Scientist: The target is a phage associated protein from Pseudomonadota: MQVLLGEDFKRALKNYPKEDRRKIAEFIAHVQQNGLSGLPGRNKSSDNVPADDPQWLEKVRFAQRHNLWHYHIGIPKYNGGRYGDLTSAYILHYTLCDGFIKIIGFDRHPPFILPDIPK

The starting antibody Fv, numbered sequentially along each chain, is: VH: QITLKESGPTLVKPTQTLTLTCTFSGFSADDDDVTVSWIRQPPGKALEWLASIYFFDGKTNNPSLKSRLTVTKDTSKNQVVLTMTNMDPVDTATYYCARVRNTEERLGTFYVWGQGTLVTVSS VL: DIQMTQSPSSLSTSVGDRVTITCRASQGISNHLAWYQQKPGKAPKLLIYAASKLQSGVASRFSGSGSGTDFTFTISSLQPEDVATYFCQQHLTTNTTFGQGTKLEIK

Structure prediction before any mutation:
Amino acid sequence: MQVLLGEDFKRALKNYPKEDRRKIAEFIAHVQQNGLSGLPGRNKSSDNVPADDPQWLEKVRFAQRHNLWHYHIGIPKYNGGRYGDLTSAYILHYTLCDGFIKIIGFDRHPPFILPDIPK
Amino acid sequence: QITLKESGPTLVKPTQTLTLTCTFSGFSADDDDVTVSWIRQPPGKALEWLASIYFFDGKTNNPSLKSRLTVTKDTSKNQVVLTMTNMDPVDTATYYCARVRNTEERLGTFYVWGQGTLVTVSS
Amino acid sequence: DIQMTQSPSSLSTSVGDRVTITCRASQGISNHLAWYQQKPGKAPKLLIYAASKLQSGVASRFSGSGSGTDFTFTISSLQPEDVATYFCQQHLTTNTTFGQGTKLEIK
């Protein structure tokens, strides 16, 4: 599966710590080689908004319209769970496209905040 | 202006290891969005993708050849190096390095190529 | 692996003729198909991406169409400088694959 970096994410990436950049490169290599299968971390559609979120409907519609997903990348480390559902303090935001993913953000999770979709 | 150029031996004996170098200009090996690929073309046959390398030595290899291939980057020299073990006469081909387009609709296309180098594998 | 099959393997036509080359994928690739031109002794040149999109600086007589498994490359009016081998590429997967090529000659 091909991987594209969003322009804003690409600019921000050069400012991340070396260890974080290395883990992001490992994720990209995994997706390129294996697709989204066999990932250690939790990988979910971002339309799975908490039921008590006051902006629930807006967030669900936004995530569905842009096919928005988030992945627990193991940064700074995995905090628990089982292989395939491990969680971490930081996640990657990406859009699932036809034949590729576009990485658009790197944020703390929680809180549940959806990224802007760059043009 | 982006340019790439392949260099290395033109004749290799069976079982030997091939080492090819791609030297490039107009971009840095340290750029986080740079992808360089190796592709070969046996005489009169189809192109075959071999391997790609990007930031932090992130790598992908053609599954049919992955045990034979190593791709590395030398950022101080703006070079990418392909190593291919256990060469055989069927590996006789022109070897190219190319830069991958990473824009949405062009993703995975090769928009700048080196001139290519013919490697003959014979005893 | 996604296999790419081109037809015909060679073609001889006259200047000004319409040229049509086909490419078939062994499984669906949506619109992720590119066409390249390769002149003797030279590296390939990207002409078309995403089945139908013309690469910058490429002449408008070149075009592409299709989706799924069946794709067509067209030269609307053959010019002398178009003598080359033409290849398709599926660029859907990281393990990208190419057709065997079509040699185009002028009568």

The structures are predicted, and every binding outcome is inferred from them rather than measured. What does light p.His32Tyr do in CDR-L1?

Colleague: It is predicted to weaken binding greatly. The histidine rests against target Asp98 and hydrogen-bonds to its backbone, whereas the tyrosine candidate has no reliable placement on the target. The larger ring may not fit there, so histidine stays.

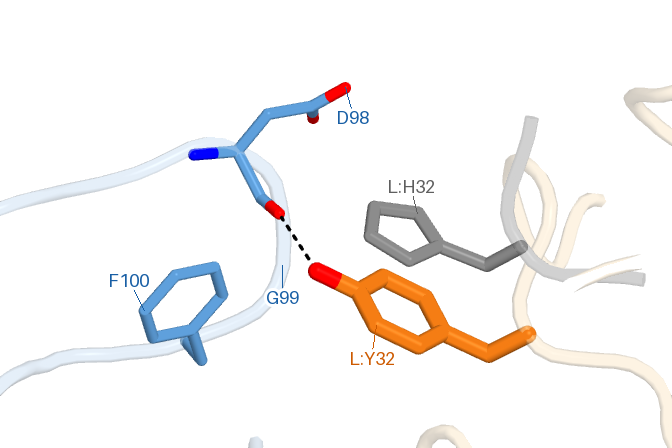
Light p.His32Tyr, with the old side chain gray, the new one orange and target Asp98, Gly99 and Phe100 blue. Dashes in these pictures mark polar contacts in a single prediction; the text counts only contacts that most of the models share.

Scientist: What about heavy p.Asn61Pro in CDR-H2?

Colleague: It is predicted to be tolerated, without displacing the running best. Proline loses the backbone hydrogen bond to target Gln33, but heavy Thr60 gains a hydrogen bond to target Gln32, which may compensate.

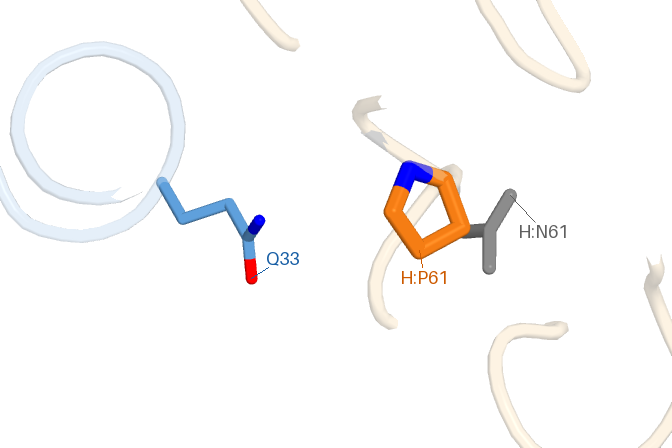
Heavy p.Asn61Pro beside target Gln33.

Scientist: And next door, heavy p.Thr60His?

Colleague: The modelled interface deteriorates sharply. Threonine lies against target Gln32, and with histidine no dependable complex emerges. A ring is probably too bulky for the space that threonine fills.

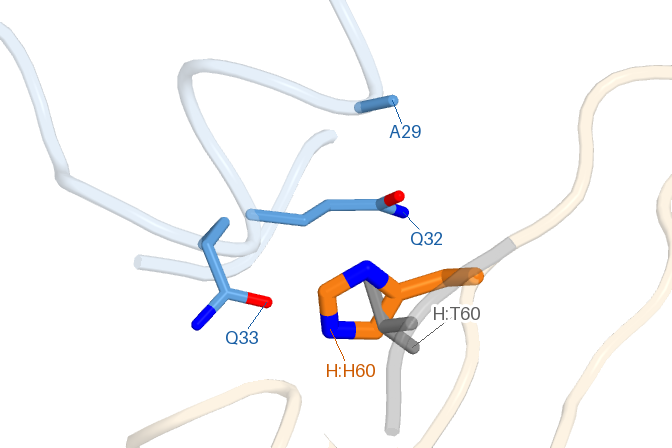
Heavy p.Thr60His near target Ala29, Gln32 and Gln33.

Scientist: How does heavy p.Phe56Arg fare in the same loop?

Colleague: It brings a large predicted loss. Phenylalanine sits against target Lys18, Arg21 and Arg22, so arginine would add a positive charge among positive neighbours. Repulsion is plausible, though this candidate's position is too uncertain to show it.

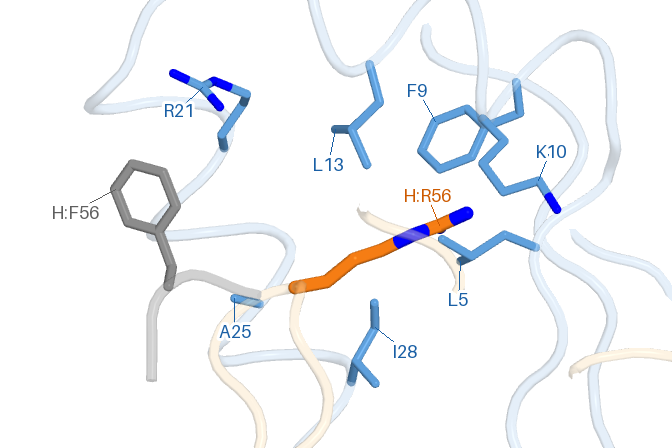
Heavy p.Phe56Arg overlaid on the earlier pose, near target Leu13, Arg21 and Ala25.

Scientist: What happens with heavy p.Asn102Met in CDR-H3?

Colleague: It is predicted to be very damaging. Asparagine only grazes target Leu4, yet methionine leaves no convincing bound arrangement. The contacts do not explain this, and the starting design remains the running best.

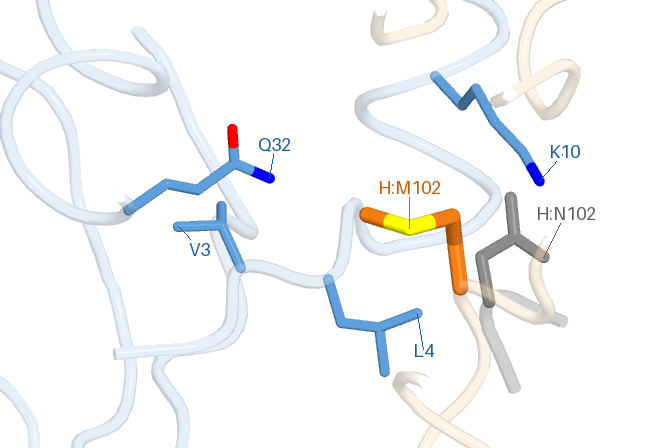
Heavy p.Asn102Met overlaid on the earlier pose, near target Val3, Leu4 and Lys10.

Scientist: And light p.Leu92Tyr in CDR-L3?

Colleague: It is predicted to strengthen binding, and this candidate becomes the running best. Leucine contacts target Gly99. Tyrosine keeps that contact and also lies against target Asp98, forming a hydrogen bond to it, so a ring with a polar tip seems to suit this acidic loop. Elsewhere, heavy Phe56 gains contact with target Leu5 and Leu13, while heavy Tyr54 and Phe55 lose target Ile28.

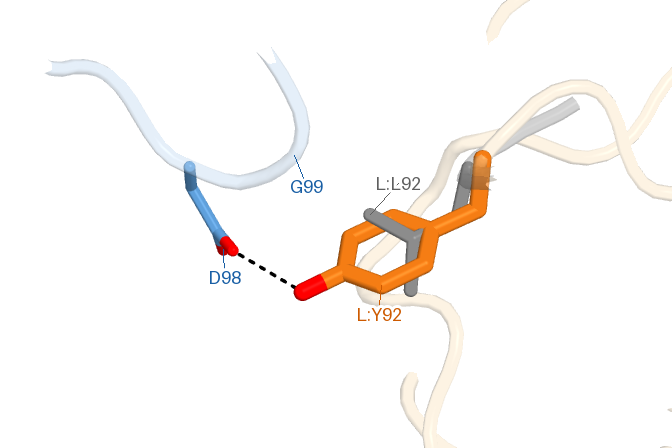
Light p.Leu92Tyr beside target Asp98 and Gly99.

Scientist: On that background, what does heavy p.Phe56Leu do?

Colleague: The modelled interface improves, and leucine is carried forward. Phenylalanine at this stage contacts target Leu5, Leu13, Ala25 and Ile28, while leucine leans on target Arg21. That exchange alone does not explain the gain. A smaller hydrophobic side chain may let the loops settle differently: heavy Leu107 now reaches target Val3, heavy Thr60 reaches target Gln33, and heavy Tyr54 trades target Gln32 for Ile28.

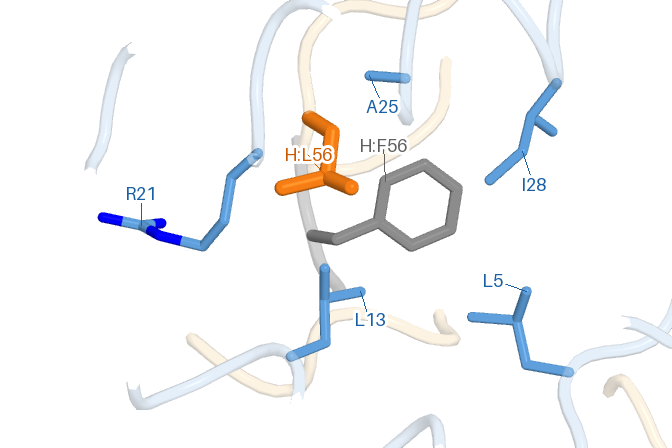
Heavy p.Phe56Leu among target Leu5, Leu13, Arg21, Ala25 and Ile28.

Scientist: What about heavy p.Gly58Ala, also in CDR-H2?

Colleague: This is a predicted gain, and it joins the running best. Glycine hardly reaches target Ala29, whereas alanine nestles against target Ile28 and Ala29. Heavy Phe55 also regains contact with target Leu5. The added methyl probably fills a small hydrophobic gap along the helix, and may steady the loop.

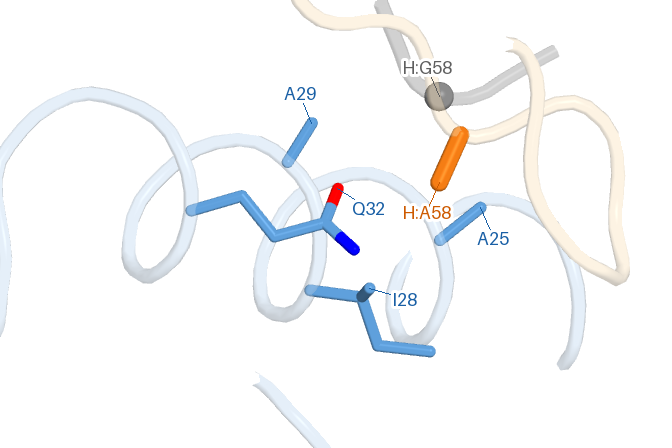
Heavy p.Gly58Ala near target Ala25, Ile28 and Ala29.

Scientist: How does heavy p.Asn61Ser compare?

Colleague: Predicted binding is about the same, so asparagine stays. Both residues hydrogen-bond to target Gln33 through their own backbone, which may be why the side chain matters little.

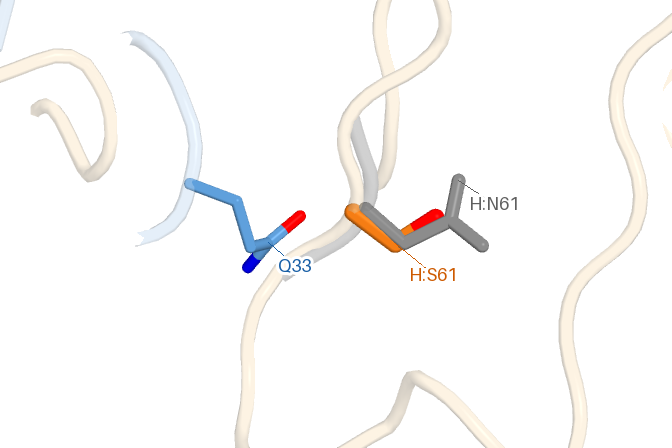
Heavy p.Asn61Ser beside target Gln33.

Scientist: And heavy p.Leu56Lys?

Colleague: It is predicted to weaken binding severely. In the running best, leucine now sits among target Leu13, Arg21, Ile24 and Ala25, but the lysine candidate cannot be placed with confidence. A positive charge seems ill suited to a mostly hydrophobic patch bordered by arginine.

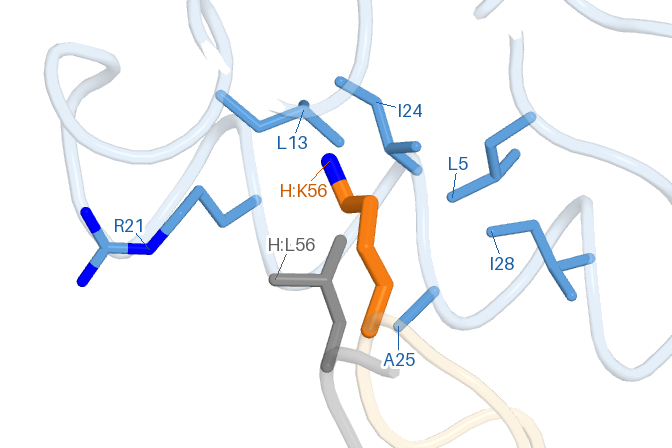
Heavy p.Leu56Lys overlaid on the earlier pose, near target Leu13, Arg21, Ile24 and Ala25.

Scientist: What does heavy p.Asp32Pro do in CDR-H1?

Colleague: It is predicted to be neutral and is not kept. Aspartate forms a salt bridge with target Lys14, while proline makes no lasting contact. The bridge apparently adds little, as is common when water competes for charged groups.

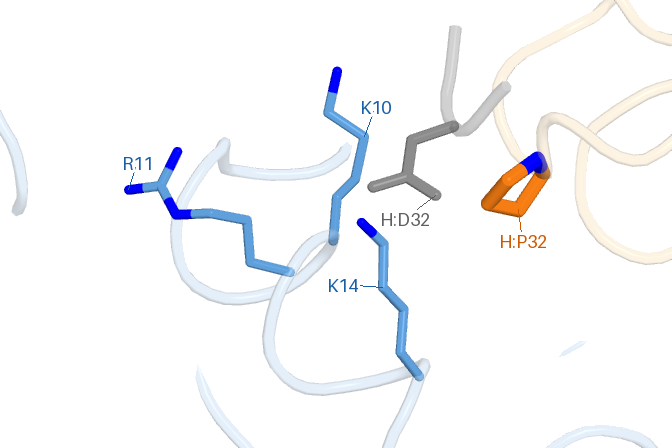
Heavy p.Asp32Pro near target Lys10, Arg11 and Lys14.

Scientist: And heavy p.Leu107Ser in CDR-H3?

Colleague: The predicted loss is large. Leucine spans target Gln2, Val3 and Phe100, but serine keeps only Gln2. The short polar side chain presumably leaves the hydrophobic part of these strands uncovered.

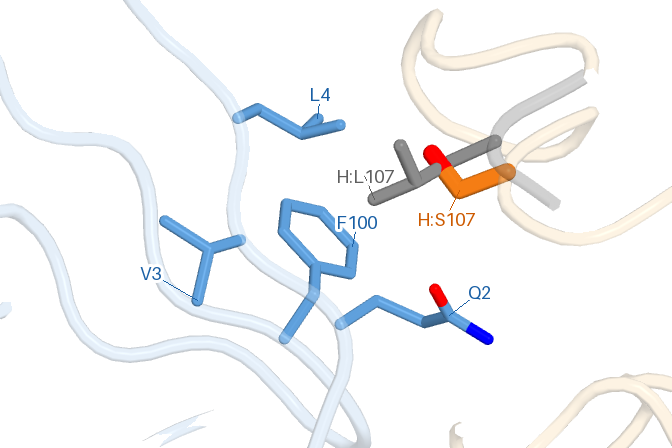
Heavy p.Leu107Ser near target Gln2, Val3 and Phe100.

Scientist: What comes of light p.Ser30Gly in CDR-L1?

Colleague: Predicted binding hardly changes, and serine stays. Either residue only brushes target Asp98. Light His32 gains a hydrogen bond to that residue's backbone but loses target Phe100, and heavy Leu107 loses target Val3, shifts that may cancel out.

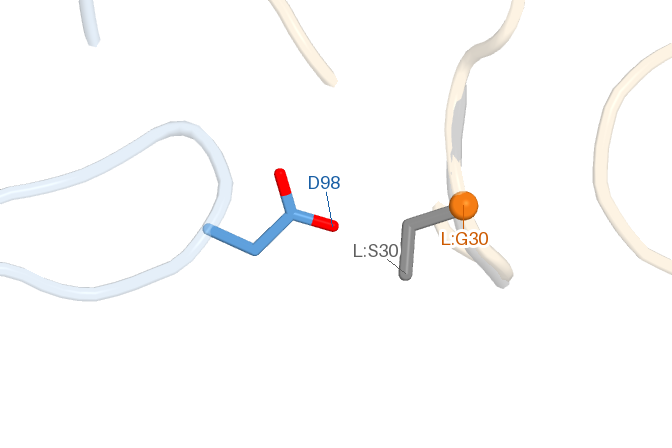
Light p.Ser30Gly beside target Asp98.

Scientist: How about heavy p.Leu56His?

Colleague: The modelled interface deteriorates greatly. Histidine touches target Ala25 and Ile28, giving up leucine's contacts with target Leu13, Arg21 and Ile24. A new hydrogen bond from light Ser30 to target Asp98 does not make up for the change. Together with arginine and lysine, this suggests that polar side chains suit the site poorly.

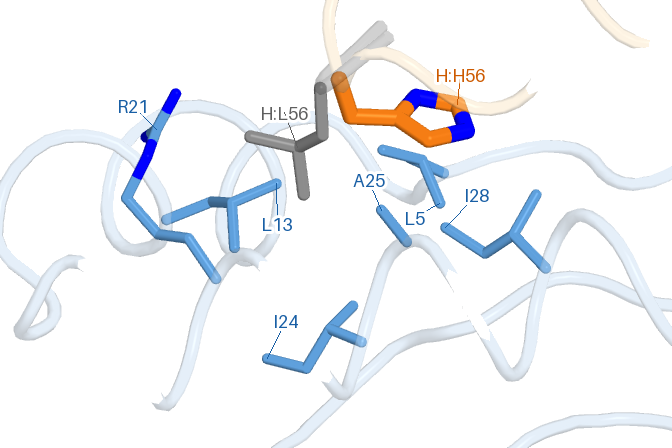
Heavy p.Leu56His among target Leu13, Arg21, Ile24, Ala25 and Ile28.

Scientist: And heavy p.Leu107His?

Colleague: That is predicted to be highly damaging, so leucine remains. Histidine keeps target Gln2 and Phe100 and exchanges target Val3 for Leu4. Since it still reaches the strands, the likely problem is its polarity or its flat shape.

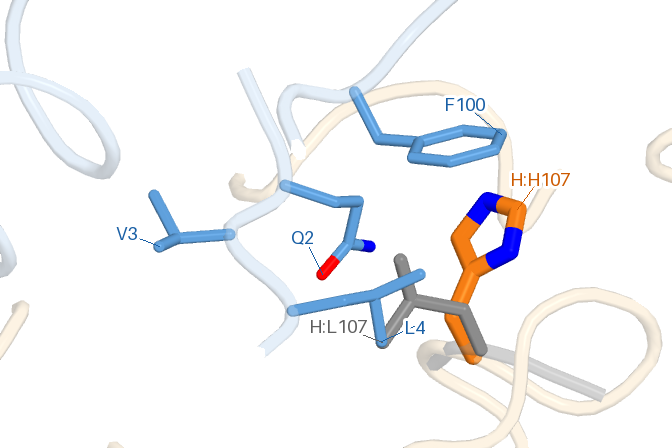
Heavy p.Leu107His near target Gln2, Val3, Leu4 and Phe100.

Scientist: What does heavy p.Tyr54Asn do in CDR-H2?

Colleague: It is predicted to be advantageous and enters the running best. Tyrosine rests on target Gln32, whereas asparagine merely skims target Ile28, and heavy Leu56 loses target Arg21. These contacts do not account for the gain, though removing a bulky ring might relieve crowding.

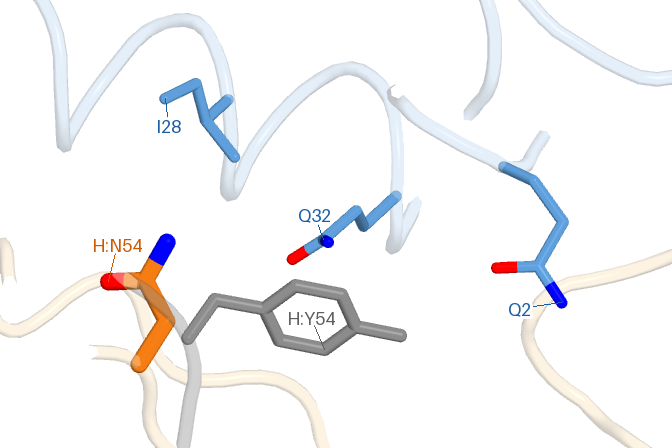
Heavy p.Tyr54Asn near target Gln2, Ile28 and Gln32.

Scientist: And heavy p.Asp32Leu?

Colleague: It is predicted to be tolerated, with no advantage, so aspartate stays. The salt bridge to target Lys14 gives way to packing against target Lys10, and heavy Leu56 trades target Leu13 for Arg21. As with proline, the charge appears dispensable.

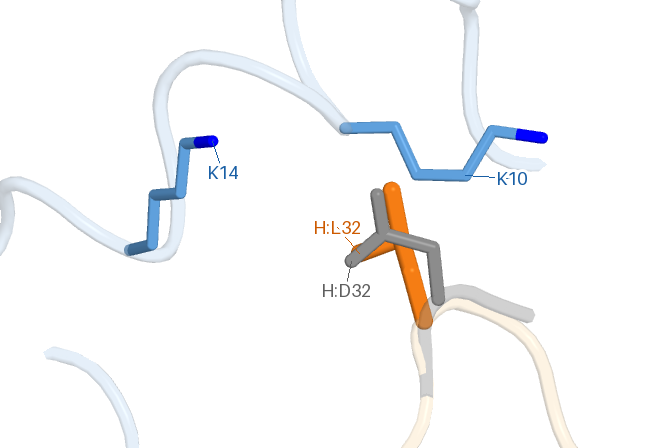
Heavy p.Asp32Leu near target Lys10 and Lys14.

Scientist: Which candidate is best overall?

Colleague: The one combining light p.Leu92Tyr with heavy p.Tyr54Asn + p.Phe56Leu + p.Gly58Ala, a large predicted gain over the start with a confidently modelled interface. Its sequence is: VH: QITLKESGPTLVKPTQTLTLTCTFSGFSADDDDVTVSWIRQPPGKALEWLASINFLDAKTNNPSLKSRLTVTKDTSKNQVVLTMTNMDPVDTATYYCARVRNTEERLGTFYVWGQGTLVTVSS VL: DIQMTQSPSSLSTSVGDRVTITCRASQGISNHLAWYQQKPGKAPKLLIYAASKLQSGVASRFSGSGSGTDFTFTISSLQPEDVATYFCQQHYTTNTTFGQGTKLEIK

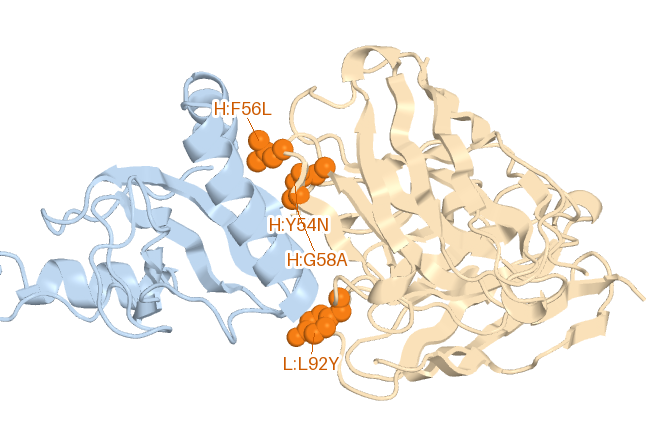
The final complex, with the target pale blue, the binder pale orange and side chains that differ from the start as orange spheres.

Scientist: So what does this target want from a binder?

Colleague: The predictions favor compact hydrophobic side chains against the target's helices: heavy Leu56 at target Leu13 and Ala25, and heavy Ala58 at target Ala25, Ile28 and Ala29. Nearby, asparagine is preferred to tyrosine at heavy 54. They also favor heavy Leu107 across target Gln2, Val3 and Phe100, and light Tyr92, which both packs and hydrogen-bonds at target Asp98.

Other modelled contacts come from positions that no candidate varies. Heavy Phe55 covers target Leu5 and Leu13, heavy Asp33 pairs with target Lys10, heavy Glu104 lies on target Leu4 and Phe100, and light His91, Thr93 and Thr94 hydrogen-bond to the start of the target chain.

The predictions argue against positive or polar side chains at heavy 56, polar ones at heavy 107, and the larger replacements tried for light His32, heavy Thr60 and heavy Asn102. They leave more freedom at heavy 32, heavy 61 and light 30.